# Reading a nanobody interface with an SCP2 domain-containing protein

The starting design is a 121-residue nanobody that lies against a largely helical surface of an SCP2 domain-containing protein from Alphaproteobacteria, using both its framework and its CDR3 loop. The structures are computed, not measured, so every effect on binding is a prediction too.

Target sequence: MTVDQIEAQMKANVLNFVGLGALVKFELGGGSTLFIDGRTTPPTISREGGTPDTTLTISPENLAKLADGKLAPTLAFMTGKLKVSGSMGIALKLANMLED

Starting nanobody: EVQLVESGGGVVQPGGSLRLSCAASGFQYVIIYESWVRQAPGKGPEWVSSILTDGGWRLYADSVKGRFTISRDNSKNTLYLQMNSLRPEDTALYYCARDILEDHKERRGYSSQGTLVTVSS

Predicted starting complex, target first:
Amino acid sequence: MTVDQIEAQMKANVLNFVGLGALVKFELGGGSTLFIDGRTTPPTISREGGTPDTTLTISPENLAKLADGKLAPTLAFMTGKLKVSGSMGIALKLANMLED
Amino acid sequence: EVQLVESGGGVVQPGGSLRLSCAASGFQYVIIYESWVRQAPGKGPEWVSSILTDGGWRLYADSVKGRFTISRDNSKNTLYLQMNSLRPEDTALYYCARDILEDHKERRGYSSQGTLVTVSS
């Protein structure tokens, strides 16, 4: 799954992120980034943003597996497939929101 | 949505014990992977322990092995973490999480608030 495809899916499901209450940055590898700004209603998805509350480092392939429910978020963290800088609480909340 | 409600945090002296509870409301899943994760102030998060309810396996981070015990009461749909021989470095906000590993269309449950454990004289 490409970064463009991931962005399109997030935008199509943007209302799933209502209640996130934070700016989250995804570092997807190869310099690719995505931001979910859950501080607004509706939330926004973009390629650029300010200083995030939480940064998630994860490959596009593993992010797709999280969204499909095929990779448990805490297992991904335990095995290093997901790295979190900032709040683990926000990271776990977002992982739940992504599955829909 | 599965809601996770934590309890059992508090202030304790070094060498003391606490038992954290994480009660879930909603469906019981056939297979559940449940975890404790902690985050000390100003530090990155750290995985603590996980339990695989289908296989009964328990996993622990090296930093807590021998001191912490993860368990579950299926009749109460409640996850526990028994913490013994507590040290100041165990001070953190403790989160529980409930992951689904099977193709059931059931929501995951994650604590977003955490329960604070402070180990201090």

Numbering runs sequentially along each chain, without an antibody scheme. The binder's Val37, Pro45, Trp47 and Leu59 cover a hydrophobic patch formed by target Phe77, Met78, Val84 and Met88, while its Tyr33 rests on target Leu75. In CDR3, Asp99 hydrogen-bonds to target Thr74, and Arg108 forms a salt bridge with target Glu99.

## 1. Tyr33→Ser, Glu106→Arg and Arg107→Tyr

Should Tyr33→Ser, Glu106→Arg and Arg107→Tyr be made, recognition of the target is predicted to improve. Ser33 keeps the contact with target Leu75. Where Arg107 only grazed target Asp100, Tyr107 lies along target Lys70, Leu71 and Ala72 and makes a main-chain hydrogen bond with Gly69. Arg106 puts a positive charge near target Glu99 and Asp100, plausibly relieving repulsion.

The pose also shifts, giving up hydrogen bonds from binder Ser35 and Gln39 and gaining others to target Leu75 and Asn96. No single substitution can take the credit, and all three enter the working design.

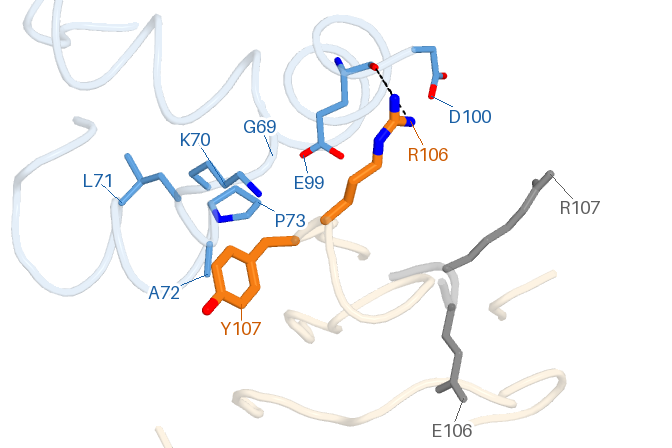
Arg107→Tyr and Glu106→Arg near target Gly69 to Pro73, Glu99 and Asp100, with the old binder laid onto the new pose, old side chains gray, new ones orange and target residues blue. Each close-up shows one of several predicted models, with close polar atoms joined by dashes; a bond that most other predictions lack is treated as absent in the text.

## 2. Gly56→Asp

What Gly56→Asp produces is tighter predicted binding. Neither residue has a steady contact with the target, and binder Arg108 stops packing against target Asn96, so the contacts do not explain the gain. Asp56 is carried forward.

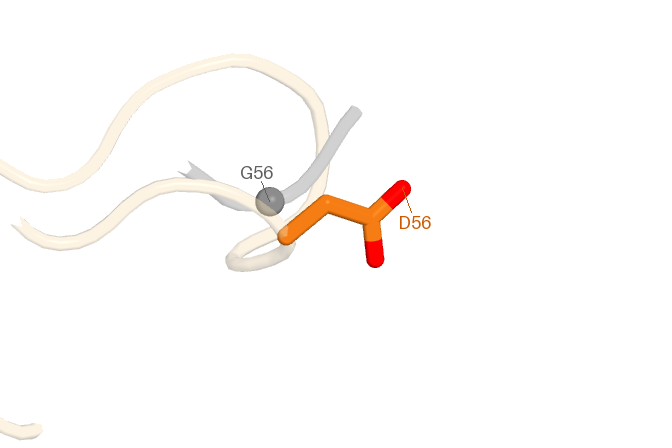
Gly56→Asp, with no target residue close enough to draw.

## 3. Glu34→Met and Gly109→Val

Our model suggests that Glu34→Met with Gly109→Val enhances recognition. Val109 keeps glycine's backbone hydrogen bond to target Asn96 and adds a branched side chain against target Pro73 and Leu92. Covering that nonpolar surface is a likely benefit, although Met34, which has no persistent target contact, could contribute indirectly. Both join the working design.

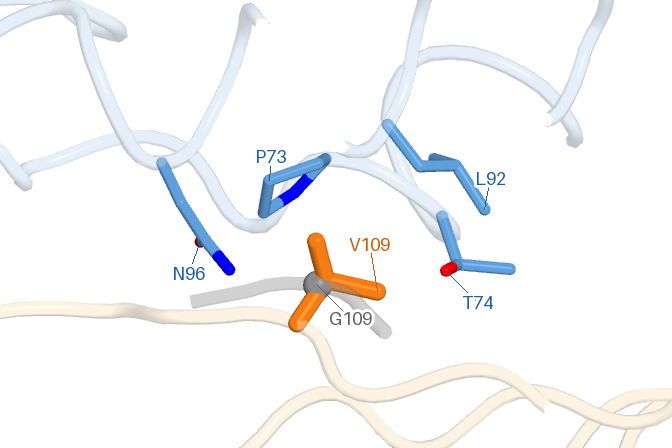
Gly109→Val beside target Pro73, Thr74, Leu92 and Asn96.

## 4. Arg106→His and Tyr107→Gln

In the event of Arg106→His and Tyr107→Gln, affinity is expected to fall steeply. In the working design, Arg106 hydrogen-bonds to the backbone of target Ala67 and touches Gly69 and Glu99; histidine retains only Glu99. Gln107 makes several hydrogen bonds but loses tyrosine's packing against target Lys70 and Leu71. The new polar contacts apparently cannot replace the lost reach and aromatic surface, and the mutant is set aside.

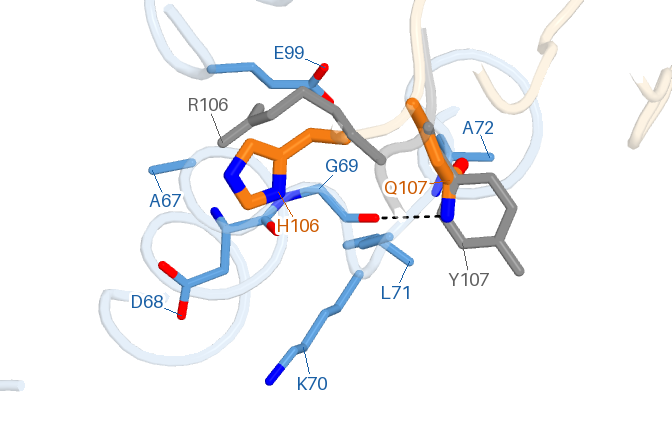
Arg106→His and Tyr107→Gln beside target Ala67 to Ala72 and Glu99.

## 5. His104→Asn

Should His104→Asn be made, predicted recognition continues essentially unaltered. Although this position lies in CDR3, neither side chain steadily engages the target. The working design keeps His104.

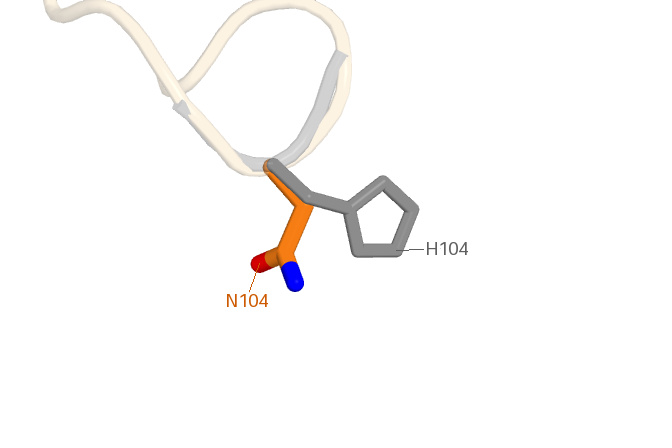
His104→Asn, with no target residue near enough to show.

## 6. Tyr107→Met and Arg108→Asn

What Tyr107→Met and Arg108→Asn produce is far weaker predicted binding. The mutant cannot be placed reliably, so we can only reason from what is removed: the ring lying along target Gly69 to Ala72, and an arginine that bonds to target Glu99 and the backbone of Asn96. Short, neutral asparagine cannot form that salt bridge. Neither substitution is kept.

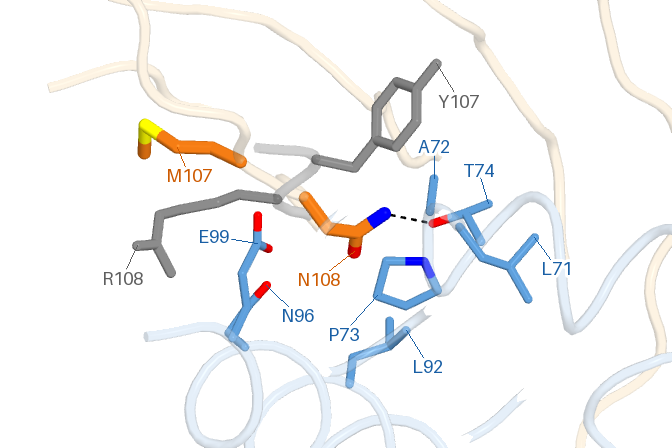
Arg108→Asn and Tyr107→Met with target Leu71 to Thr74, Leu92, Asn96 and Glu99.

## 7. Ser35→Ala and Arg108→Phe

Our model suggests that Ser35→Ala with Arg108→Phe severely hinders recognition, and no dependable pose emerges. Ser35 only brushes target Thr74, so I suspect the lost charge opposite target Glu99, though the two effects are not separated. The working design stands.

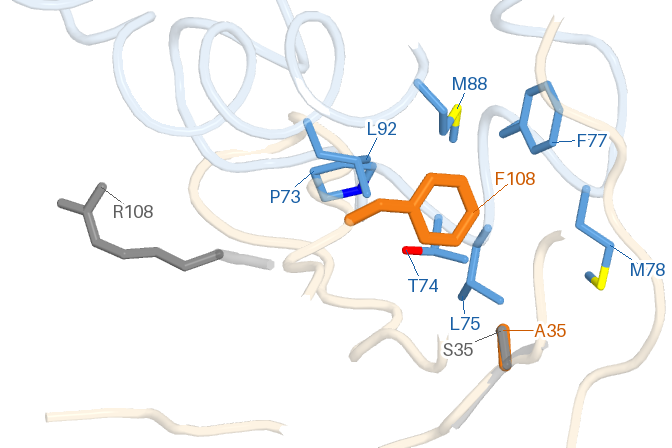
Arg108→Phe and Ser35→Ala laid onto the earlier pose, with target residues including Pro73, Thr74, Phe77 and Met78.

## 8. Ser33→Pro and Val109→Thr

With Ser33→Pro and Val109→Thr, computed affinity drops sharply, and the binding geometry becomes uncertain. Proline may distort the binder's backbone beside target Leu75, while threonine brings a hydroxyl to the position facing nonpolar target Pro73 and Leu92. Either could be responsible, and both are discarded.

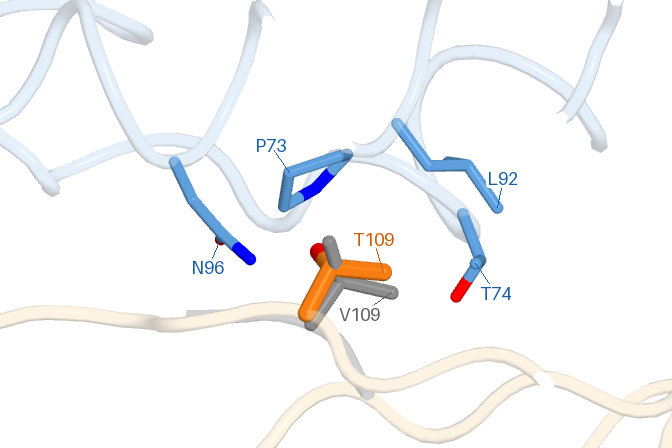
Val109→Thr with target Pro73, Thr74, Leu92 and Asn96.

## 9. Gln28→Thr

Should Gln28→Thr be made, recognition is expected to stay much the same. This CDR1 position makes no lasting target contact with either side chain, which fits its tolerance of the change. Gln28 remains.

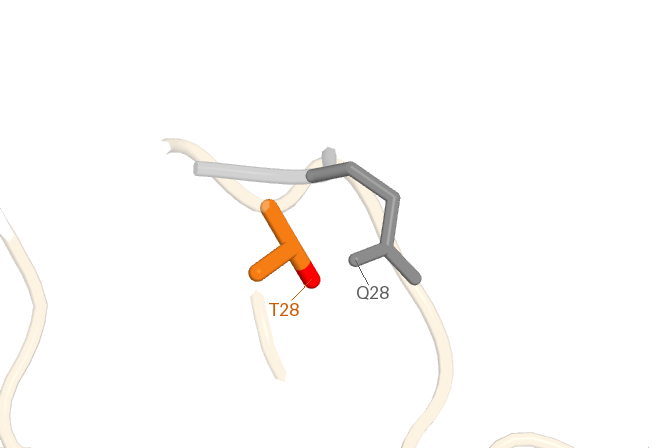
Gln28→Thr, with no target residue within drawing distance.

## 10. Ile32→Val

What Ile32→Val produces is practically unaltered binding in the model. Both residues merely skim target Leu75, so trimming one carbon probably removes little buried surface. The working design retains Ile32.

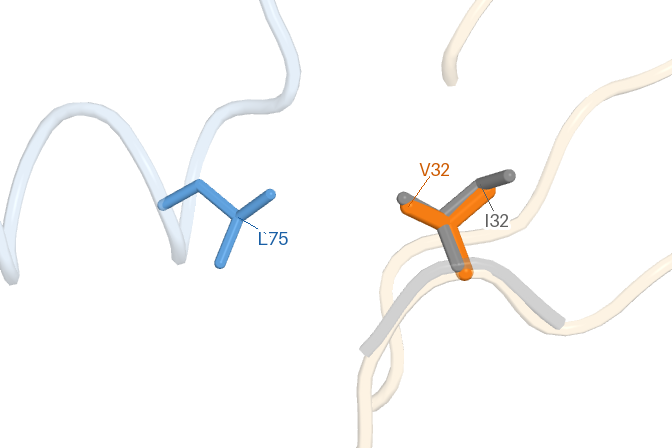
Ile32→Val beside target Leu75.

## 11. Asp99→Glu

Our model suggests that Asp99→Glu greatly hinders recognition. Yet the binder's new glutamate preserves the hydrogen bonds to target Thr74 and the backbones of Thr74 and Leu75, and even adds contact with Pro73. Elsewhere, binder Ser33 leaves target Leu75 and binder Val37 meets target Met88.

These contacts hardly explain so large a loss. Perhaps the extra methylene can hold the carboxylate in place only by straining or nudging the binder. Asp99 stays.

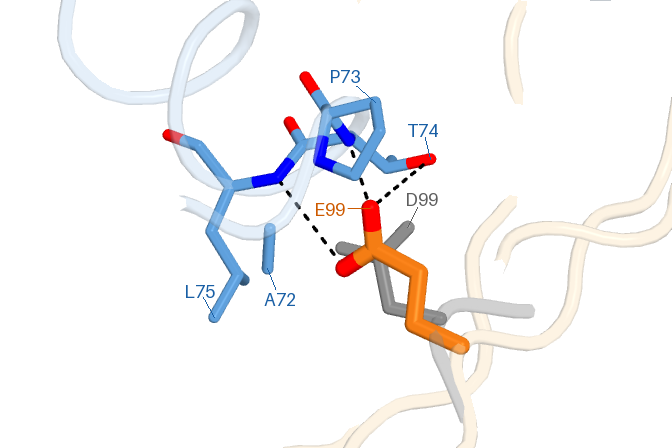
Asp99→Glu against target Ala72, Pro73, Thr74 and Leu75.

## 12. Arg106→Ile

In the event of Arg106→Ile, predicted affinity decreases drastically, leaving no trustworthy pose. An isoleucine side chain can neither donate a hydrogen bond to the backbone of target Ala67 nor complement nearby target Glu99. This lone substitution suggests that Arg106 matters in its own right, and the arginine is retained.

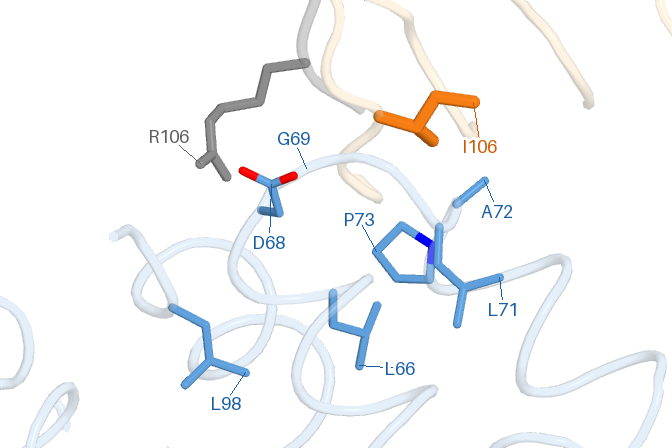
Arg106→Ile laid onto the earlier pose, near target residues including Leu66, Asp68, Gly69 and Leu98.

## 13. Ser50→Met and Arg108→Glu

Should Ser50→Met and Arg108→Glu be made, modelled recognition deteriorates badly, with no well-defined complex. Glu108 would set an acid against target Glu99, turning a salt bridge into likely repulsion. Methionine might also crowd target Met78, which Ser50 only just reaches. Neither is adopted.

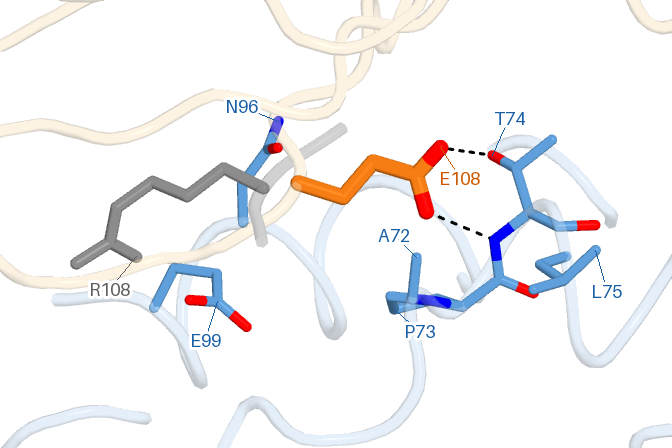
Arg108→Glu with target Ala72 to Leu75, Asn96 and Glu99.

## 14. Val30→Pro and Val109→Thr

What Val30→Pro and Val109→Thr produce is much weaker computed binding. Thr109 gains hydrogen bonds to target Glu99 but loses target Leu92. Binder Arg106 lets go of target Ala67 and Gly69, and the framework trades a contact with target Phe77 for others at Met88 and Gly89.

Both Thr109 mutants fare poorly, suggesting a preference for valine's nonpolar surface. Each also carries a proline, however, and Pro30 could disturb its loop without contacting the target. The working design is unchanged.

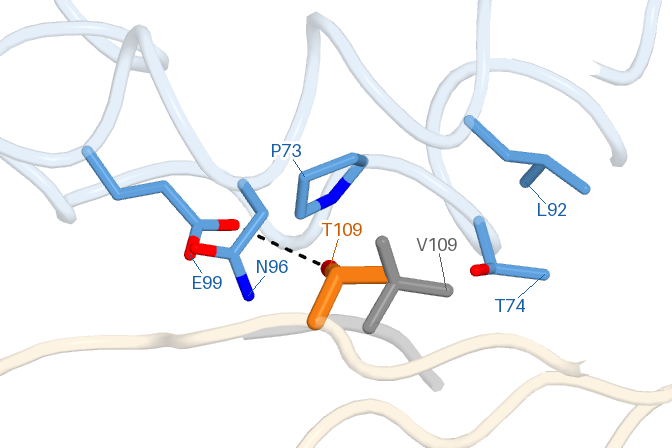
Val109→Thr among target Pro73, Thr74, Leu92, Asn96 and Glu99.

## 15. Arg108→Tyr

Our model suggests that Arg108→Tyr hinders recognition. Tyrosine still leans on target Glu99, but the salt bridge and the hydrogen bond to target Asn96 disappear, as does the bond from binder Arg106 to target Ala67. New contacts elsewhere with target Met88 and Leu92 seem insufficient compensation. The loss is milder than in the paired mutants at this position, but it points to a role for arginine's charged group. Arg108 stays.

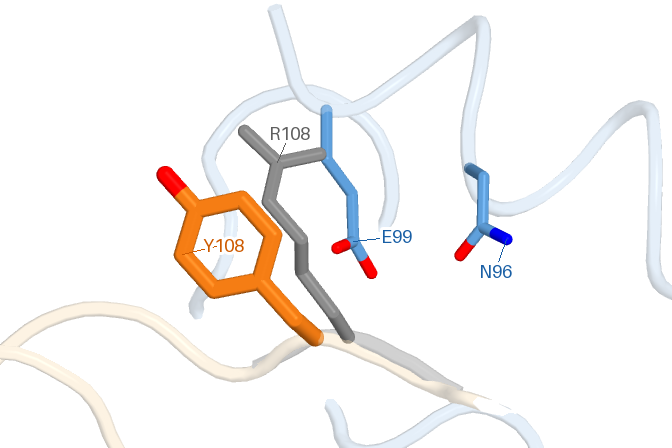
Arg108→Tyr beside target Asn96 and Glu99.

## 16. Leu52→Tyr and Arg106→Phe

In the event of Leu52→Tyr and Arg106→Phe, affinity is expected to decrease greatly. Tyr52 meets target Met78 more fully than leucine did, but Phe106 loses the bond to target Ala67 and only grazes Asp68, Gly69 and Glu99. Target Leu75 also loses its contacts with binder Ser33 and Asp99. Removing Arg106 is a plausible cause, though the bulkier Tyr52 may contribute. Neither substitution is carried forward.

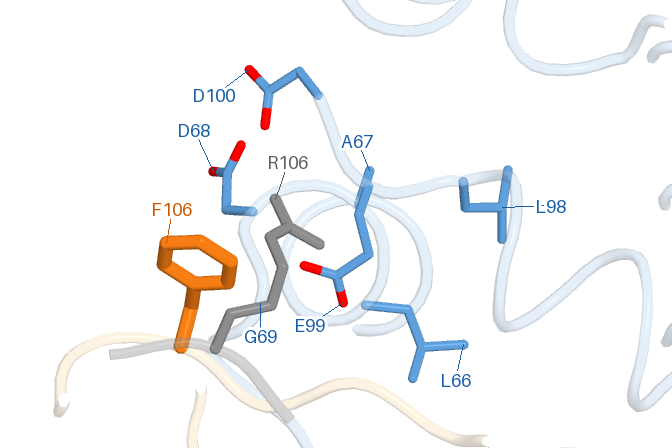
Arg106→Phe near target Leu66 to Gly69 and Leu98 to Asp100.

## The resulting design and what the target favors

The best design is mutant 3, predicted to bind far better than the start and modelled with a confident interface. It carries Tyr33→Ser, Glu34→Met, Gly56→Asp, Glu106→Arg, Arg107→Tyr and Gly109→Val.

Final nanobody: EVQLVESGGGVVQPGGSLRLSCAASGFQYVIISMSWVRQAPGKGPEWVSSILTDGDWRLYADSVKGRFTISRDNSKNTLYLQMNSLRPEDTALYYCARDILEDHKRYRVYSSQGTLVTVSS

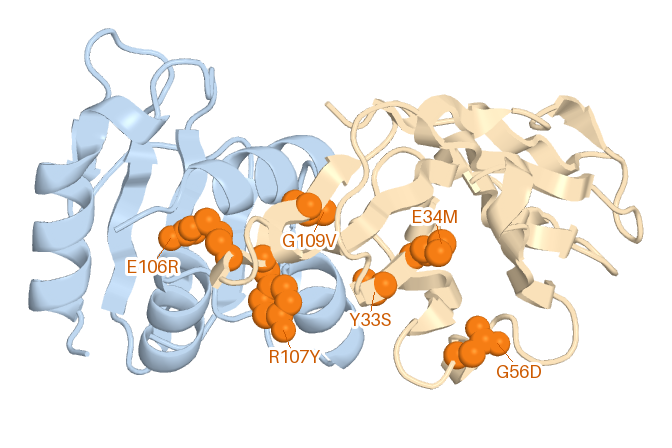
The whole final complex, with the target pale blue, the binder pale orange and side chains that differ from the start as orange spheres.

The predictions favor a binder that grips the target through CDR3 while keeping a hydrophobic framework face. That face, made of Val37, Pro45, Trp47 and Leu59, covers target Phe77, Met78, Val84 and Met88, although no mutant tests these four binder positions.

In CDR3, they favor a short acid at 99 for target Thr74 and the Leu75 backbone, and arginines at 106 and 108 to reach target Glu99 and the backbones of Ala67 and Asn96. They also lean toward tyrosine at 107 along target Gly69 to Ala72, and nonpolar valine at 109 against target Pro73 and Leu92, though both preferences rest on combined substitutions.

Binder positions 28, 32 and 104 tolerate the modest changes tried. The changes to avoid, on these predictions, are lengthening Asp99, replacing either arginine with a neutral or acidic residue and, less certainly, introducing proline at 30 or 33 or a polar side chain at 109.